# An antibody Fv against a DUF7344 domain

The target is a DUF7344 domain-containing protein from Haloarculaceae.

Target sequence: MTISQTTTTNRDLGDAFDILGSYRRRLVLARASGADEAVPIGRLATELAAAEAEKPETAVTTSERDRNKIRLHHADIPALAAAGLVRYDPQRRLVSAGELPLEGEEWLEMPVVEALEAWNGR

Starting design, numbered sequentially along each chain: VH: QVQLLQGGAGLLKPSETLSLTCAVYGGSVSRYIWSWIRQPPGKGLEWIGEINIFGKAFYNPSLESRISISVDTSKNQVFLRVRFVTAADTAVYFCSGTDSSNEDPLGMQIWGQGTMVTVSS VL: DIVMTQSPLSLPVTPGEPASISCRSSQSLLGSNGKSRLVWYLQKPGQAPHLLIYLASNRFSGVPGRFSGSGSGTDFTLKISRVEVEDVGVYYCMQVGEYPATFGQGTKLEIK

Here is the predicted structure of the unmutated complex.
Amino acid sequence: MTISQTTTTNRDLGDAFDILGSYRRRLVLARASGADEAVPIGRLATELAAAEAEKPETAVTTSERDRNKIRLHHADIPALAAAGLVRYDPQRRLVSAGELPLEGEEWLEMPVVEALEAWNGR
Amino acid sequence: QVQLLQGGAGLLKPSETLSLTCAVYGGSVSRYIWSWIRQPPGKGLEWIGEINIFGKAFYNPSLESRISISVDTSKNQVFLRVRFVTAADTAVYFCSGTDSSNEDPLGMQIWGQGTMVTVSS
Amino acid sequence: DIVMTQSPLSLPVTPGEPASISCRSSQSLLGSNGKSRLVWYLQKPGQAPHLLIYLASNRFSGVPGRFSGSGSGTDFTLKISRVEVEDVGVYYCMQVGEYPATFGQGTKLEIK
């Protein structure tokens, strides 16, 4: 199987738009890029639940966290990993940053267009 | 061995703005959830609010309209502002940090030394 | 808001005696994972509080083994198996299960 320049370029732009258009996935990138160590999926799930509900982590229920853990494991993390943005250890349930053009809250503060441009320039 | 050093004004007049700082040493301000807690003289502890690792702040509803919590990553500092203070705001104010590495909330693990704030008449 | 109620509010002890402090929440703090979101702090005279117990029963790093936490749901207990002079201060329970976080009134442990 051969990966062409055109196919790779179109896939990268489409993947970046799909990923960077998702506030959830930008939260995962912000967290992973700001962390010194790999982040447990349950920790990410709590943080996502808190952010989506606009409430402190102390108000996140176990049910809300577990729902987000499922979404992360089956959808968000696979999409990010396929794009090379994170690495996932499914046995240990740990997520770490790949090579990222932004770090920390930069992922959350930029308009989607600027985030796409930063991704494009990588 | 993260350490917190608090600073800011200790004596205020009514209607002034209380501004407190919490300088973080031995770690990154971006790694922790930061909380502010206060304790009126001779009384118990009250949670004022927190700011998460994404920069979003949440406040005790009883104080919400007057409070802001922020982080300056370039200075590695956490801030508390309380507007329109009254004598009821007289308290020792603590900053504290929670390590964000666990699924469940573990409470506040790192504490500043406290700053006494007195609002005179 | 979840109301946290401690008893006793004052606890005079002789060094070497055991001590027991109760904390009750107005709602269950138990999650579906079987863990209760209850924390214990000690505030020694003139100091900031410091963490003793998290998730009702887990001793924080560096906390002496004479401290233990127990309970689940709404009823919690902090025990000191042998009180030492350095254990004096005010003990607070705190719930972290709902927004806003709330503290008990405190239990002042003192040497008689």

All structures and outcomes here are computed rather than measured, with each effect judged by comparing predicted interfaces.

## CDR-H2 and the other binding loops

The first mutant, VH F54->K in CDR-H2, is predicted to bind worse than the starting design. An aromatic ring gives way to a flexible, positive side chain. Neither design is placed reliably on the target, so contacts cannot explain the loss.

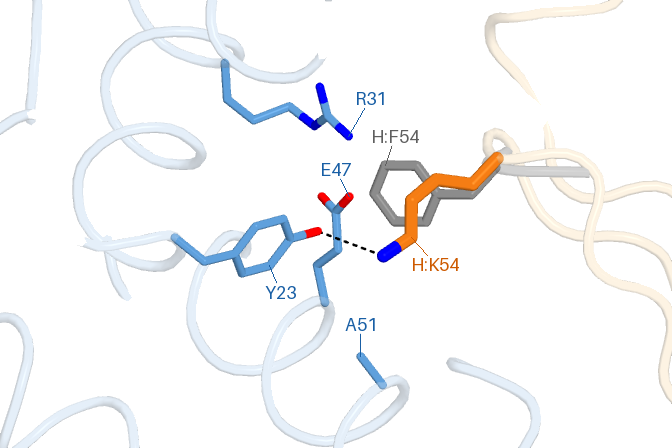
VH F54->K near target Y23, R31, E47 and A51, with the old binder overlaid on the new pose, the old side chain gray, the new one orange and target residues blue. Each close-up shows one of several predicted models, with close polar atoms joined by dashes; some don't hold up in repeat predictions, and the text doesn't count them.

Combining VH F54->I with VH F58->I, also in CDR-H2, is expected to hurt. Both sites stay hydrophobic but lose their flat rings. The binding mode remains uncertain, and the two effects cannot be separated.

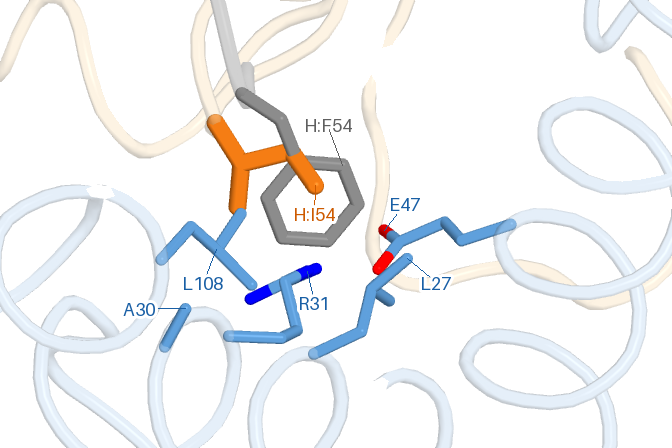
VH F54->I with target L27, A30, R31, E47 and L108.

With VH R31->Y in CDR-H1, predicted binding is weaker. Tyrosine removes a positive charge and adds a ring, but there is no dependable pose to show which change matters.

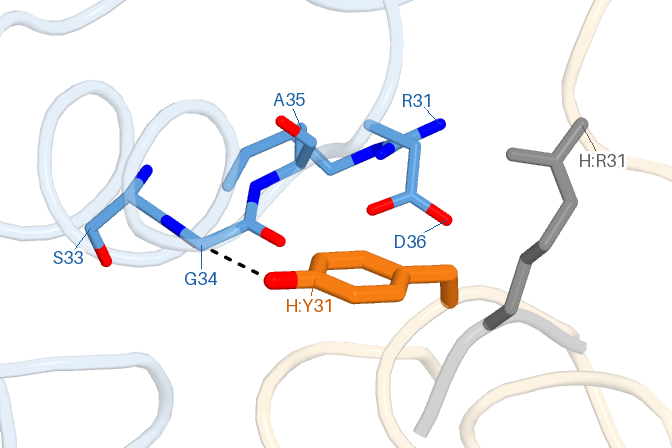
VH R31->Y with target R31, S33, G34, A35 and D36.

VH F58->L together with VL E98->R is predicted to destabilize the complex. One mutation shrinks a hydrophobic side chain, and the other reverses a charge in CDR-L3. The placement is too uncertain to blame either.

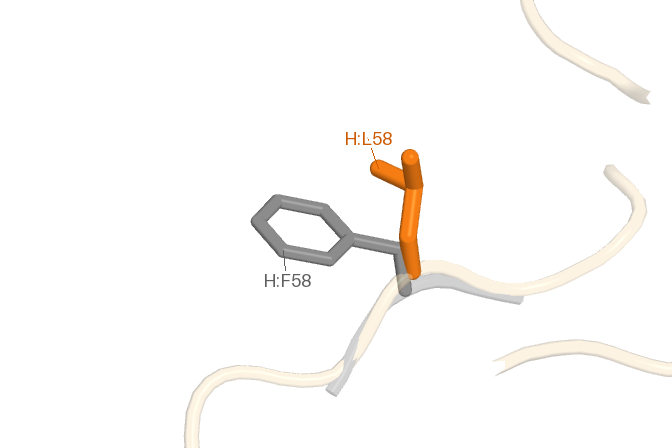
VH F58->L, with the old binder overlaid on the new pose and no target residue near enough to draw.

The mutant carrying VH F54->V and VH F58->V is predicted to bind worse. Valine offers much less surface than phenylalanine, which may matter, though no trustworthy contacts confirm this.

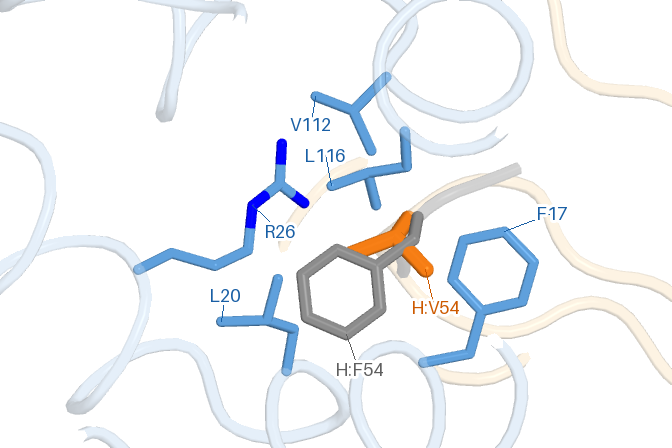
VH F54->V near target F17, L20, R26, V112 and L116, with the old binder overlaid on the new pose.

Predicted binding is weaker for VH F54->L paired with VL Y99->R in CDR-L3. Each chain gives up an aromatic residue, and the Fv again has no well-defined position on the target.

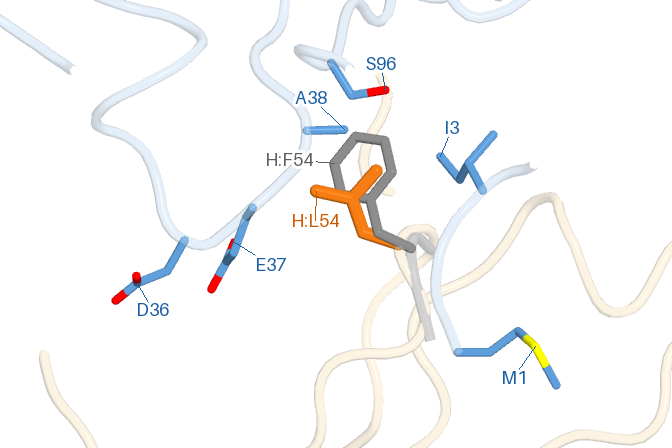
VH F54->L near target M1, I3, D36, E37 and A38, with the old binder overlaid on the new pose.

VH F54->Y with VL N33->D is expected to hurt. The ring stays and gains a hydroxyl, while CDR-L1 gains a negative charge. With the pose unresolved, either could be responsible.

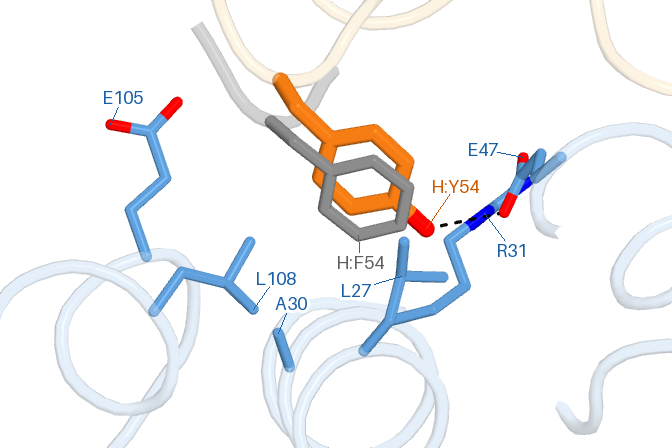
VH F54->Y with target L27, A30, R31, E47, E105 and L108.

VH I53->L leaves predicted binding about the same. This CDR-H2 mutation keeps size and hydrophobicity and only moves a branch point. The docking stays uncertain, and the mutation is not kept.

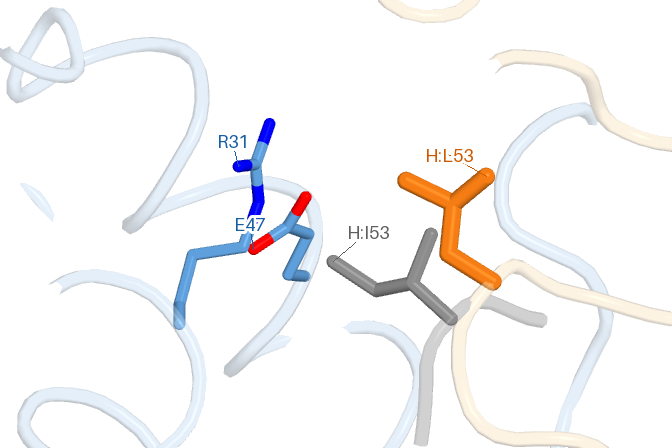
VH I53->L with target R31 and E47.

VL R37->Q in CDR-L1 is expected to make little difference. Replacing the positive charge with a neutral amide does not settle the pose, and arginine stays.

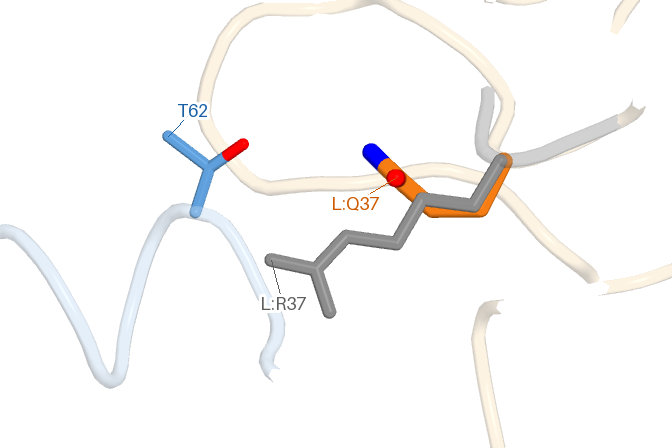
VL R37->Q near target T62, with the old binder overlaid on the new pose.

On its own, VH F58->L is predicted to destabilize the complex. No reliable contacts are available, but this single mutation suggests that leucine is a poor substitute for the ring. The starting design remains the best design so far.

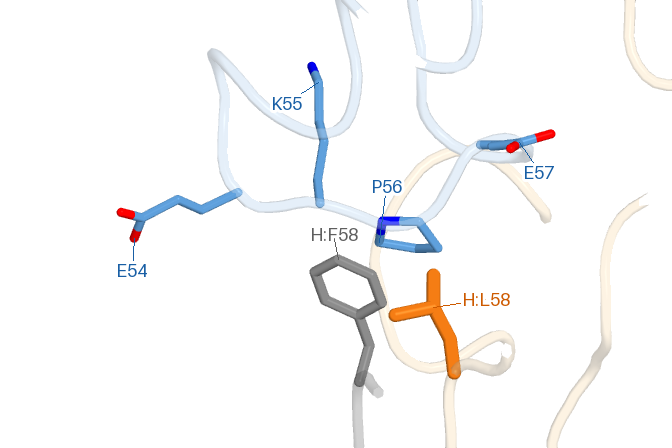
VH F58->L with target E54, K55, P56 and E57.

## VH and the target loop around P56

The mutant with VH I33->L in CDR-H1 and VH F58->Y is predicted to bind better, and it becomes the best design so far. The Fv now takes a credible pose. VH L33 rests against target E57, and VH Y58 lies along target loop residues E54, K55 and P56.

Tyrosine plausibly suits this loop because its ring can cover proline and the carbon chains of the charged residues, while its hydroxyl tolerates polar surroundings. Neither mutation is tested alone, so the gain belongs to the pair, and both carry forward.

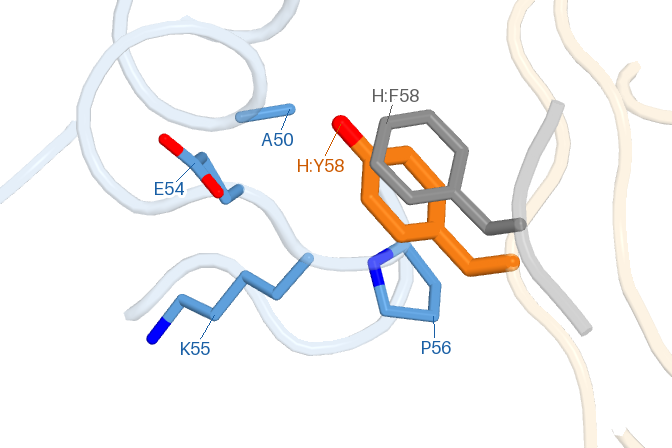
VH F58->Y with target A50, E54, K55 and P56.

With VH Y58->R, predicted binding is far weaker. The ring's contacts with target E54, K55 and P56 are gone, and the whole pose becomes unreliable again. Arginine might pair with target E54, but it would also bring a positive charge near target K55. Together with the leucine result, this suggests that the site needs an aromatic face. Tyrosine stays.

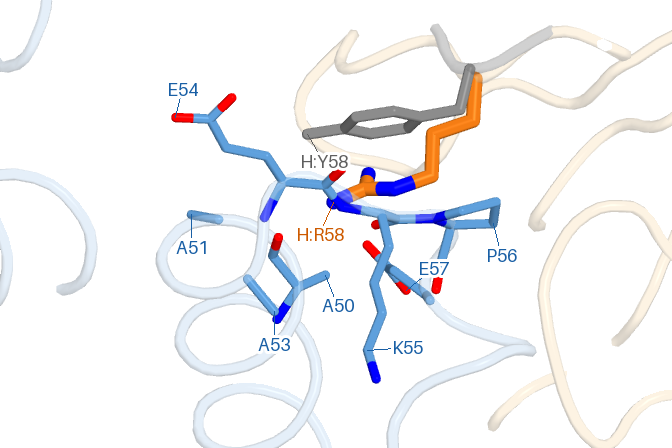
VH Y58->R near target E54, K55, P56 and E57, with the mutant overlaid on the earlier design's pose.

## CDR-L1, CDR-H3 and the target stretch from P56 to K69

VL R37->E is predicted to stabilize the complex and gives a new best design so far. The arginine donates a hydrogen bond to the backbone of target V60, but sits close to the like charge of target R65. Glutamate instead nestles against target T61 and hydrogen-bonds to both the backbone and side chain of target T62.

Elsewhere, VH R31 gains a salt bridge with the target's own E37, VH P105 meets target T62, and VL N33 meets target S63. VH E103 loses its packing and salt bridge with target R65.

Relief of repulsion and the new hydrogen bonds probably both contribute. Glutamine also removed the positive charge and changed little, so removal alone may not suffice, although that mutant lacked the VH mutations now in place.

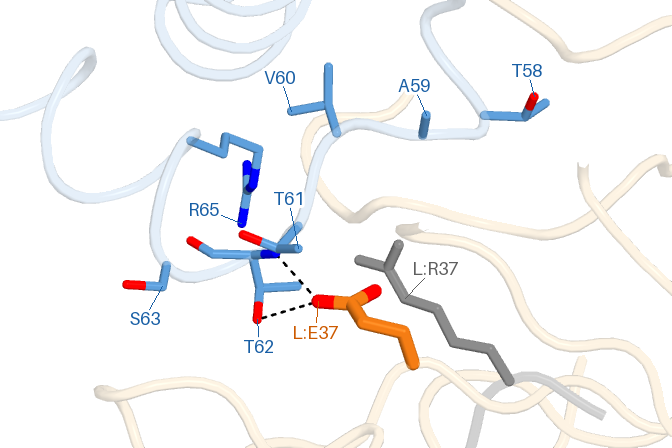
VL R37->E with target V60, T61, T62, S63 and R65.

VH E103->D in CDR-H3 is predicted to bind about as well as the best design so far. The shorter side chain gives up packing against target P40 and G42, along with a hydrogen bond to the G42 backbone. The salt bridge to target K69 survives, as does the hydrogen bond from the residue's own backbone to target R65. Charge thus seems to matter more than reach here. Glutamate is retained.

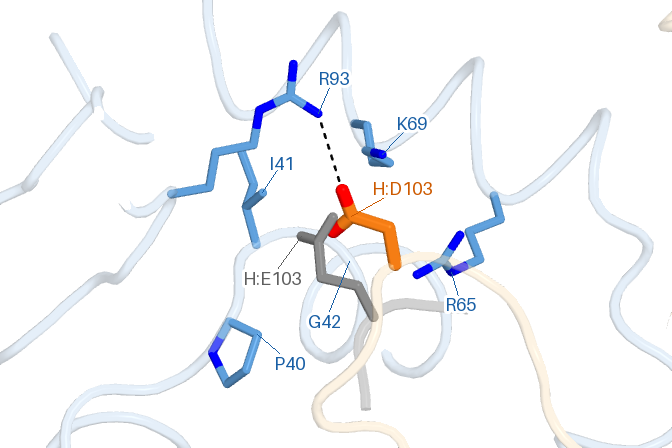
VH E103->D with target P40, G42, R65 and K69.

VH E50->D in CDR-H2, combined with VH S100->T in CDR-H3, is expected to hurt. The original VH E50 sits against target P56 and T58, and hydrogen-bonds to T58 and to the backbone of target E57. Aspartate, one carbon shorter, only grazes P56 and T58 and loses those bonds.

VH T100 keeps serine's contact with target R43 and adds backbone and side-chain hydrogen bonds to target R31. The contacts therefore point to the shortened acid as the likelier cause, though the pair does not prove it. Neither mutation is kept from this mutant.

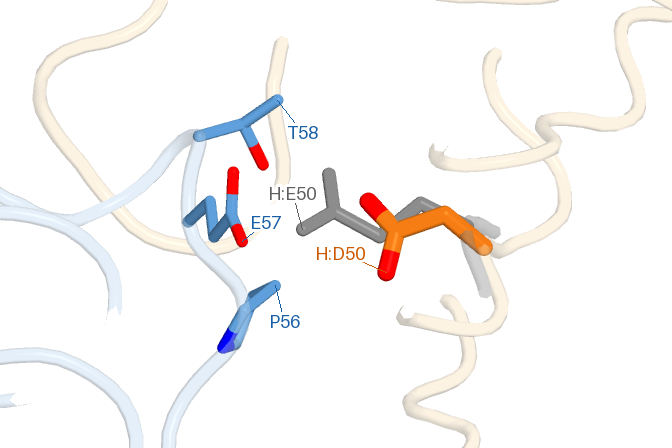
VH E50->D with target P56, E57 and T58.

When VH S100->T is paired with VL G31->E in CDR-L1, predicted binding is stronger, and both mutations are kept. Threonine again adds hydrogen bonds to target R31 while staying against target R43. The VL glycine has no lasting contact with the target, whereas glutamate reaches target T61 and S63, packing against and hydrogen-bonding to both. Their hydroxyls are natural partners for a carboxylate.

The gain comes despite losing the salt bridge from VH R31 to target E37, and the packing of VH P105 with target T62 and VL N33 with target S63. Threonine appears in both a weaker and a stronger mutant, so its own contribution remains unknown.

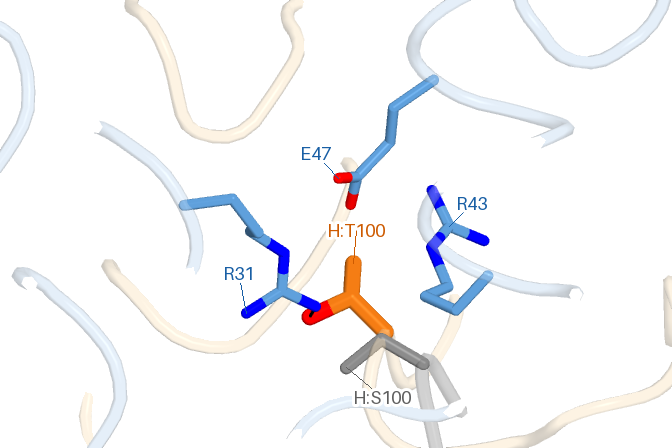
VH S100->T with target R31, R43 and E47.

## The complex as a whole

This last mutant is the best design overall. It carries VH I33->L, F58->Y and S100->T, plus VL G31->E and R37->E. It is predicted to bind far better than the starting design, with moderate confidence in the modelled interface.

Final design: VH: QVQLLQGGAGLLKPSETLSLTCAVYGGSVSRYLWSWIRQPPGKGLEWIGEINIFGKAYYNPSLESRISISVDTSKNQVFLRVRFVTAADTAVYFCSGTDTSNEDPLGMQIWGQGTMVTVSS VL: DIVMTQSPLSLPVTPGEPASISCRSSQSLLESNGKSELVWYLQKPGQAPHLLIYLASNRFSGVPGRFSGSGSGTDFTLKISRVEVEDVGVYYCMQVGEYPATFGQGTKLEIK

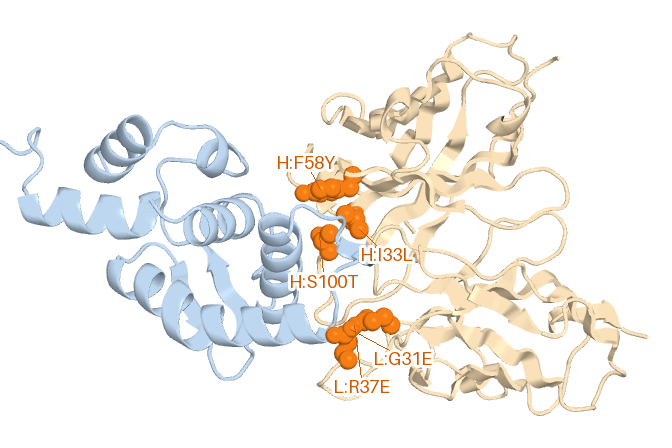
The final complex, with the target pale blue, the binder pale orange and the side chains that differ from the start shown as orange spheres.

## What this target wants from a binder

At the target's E54 to P56 loop, the predictions favor aromatic cover. VH Y58 supplies it, joined by VL Y99 and framework residue VH W47. Next door, VH L33 contacts target E57, and VH E50 appears to need glutamate's full length to hydrogen-bond with target E57 and T58.

Along target T61 to S63, they favor acidic hydrogen-bond acceptors at VL 31 and 37, supported by the polar VL S32 and N33. Target R65 and K69 suit an acid at VH 103, which forms salt bridges with both in the final model. Aspartate does about as well as glutamate where the two are compared.

Around target R31, the final model places VH T100 as a small hydrogen-bonding partner, with VH I53 packed nearby. VH F54 lies against target L27, A30, R31, E47 and L108. Every mutant replacing this phenylalanine is predicted to bind worse, although only lysine is tested alone and all come before a reliable pose.

The predictions argue against arginine or leucine at VH 58, lysine at VH 54, tyrosine at VH 31 and a positive charge at VL 37 beside target R65. Shortening VH E50 is probably also best avoided.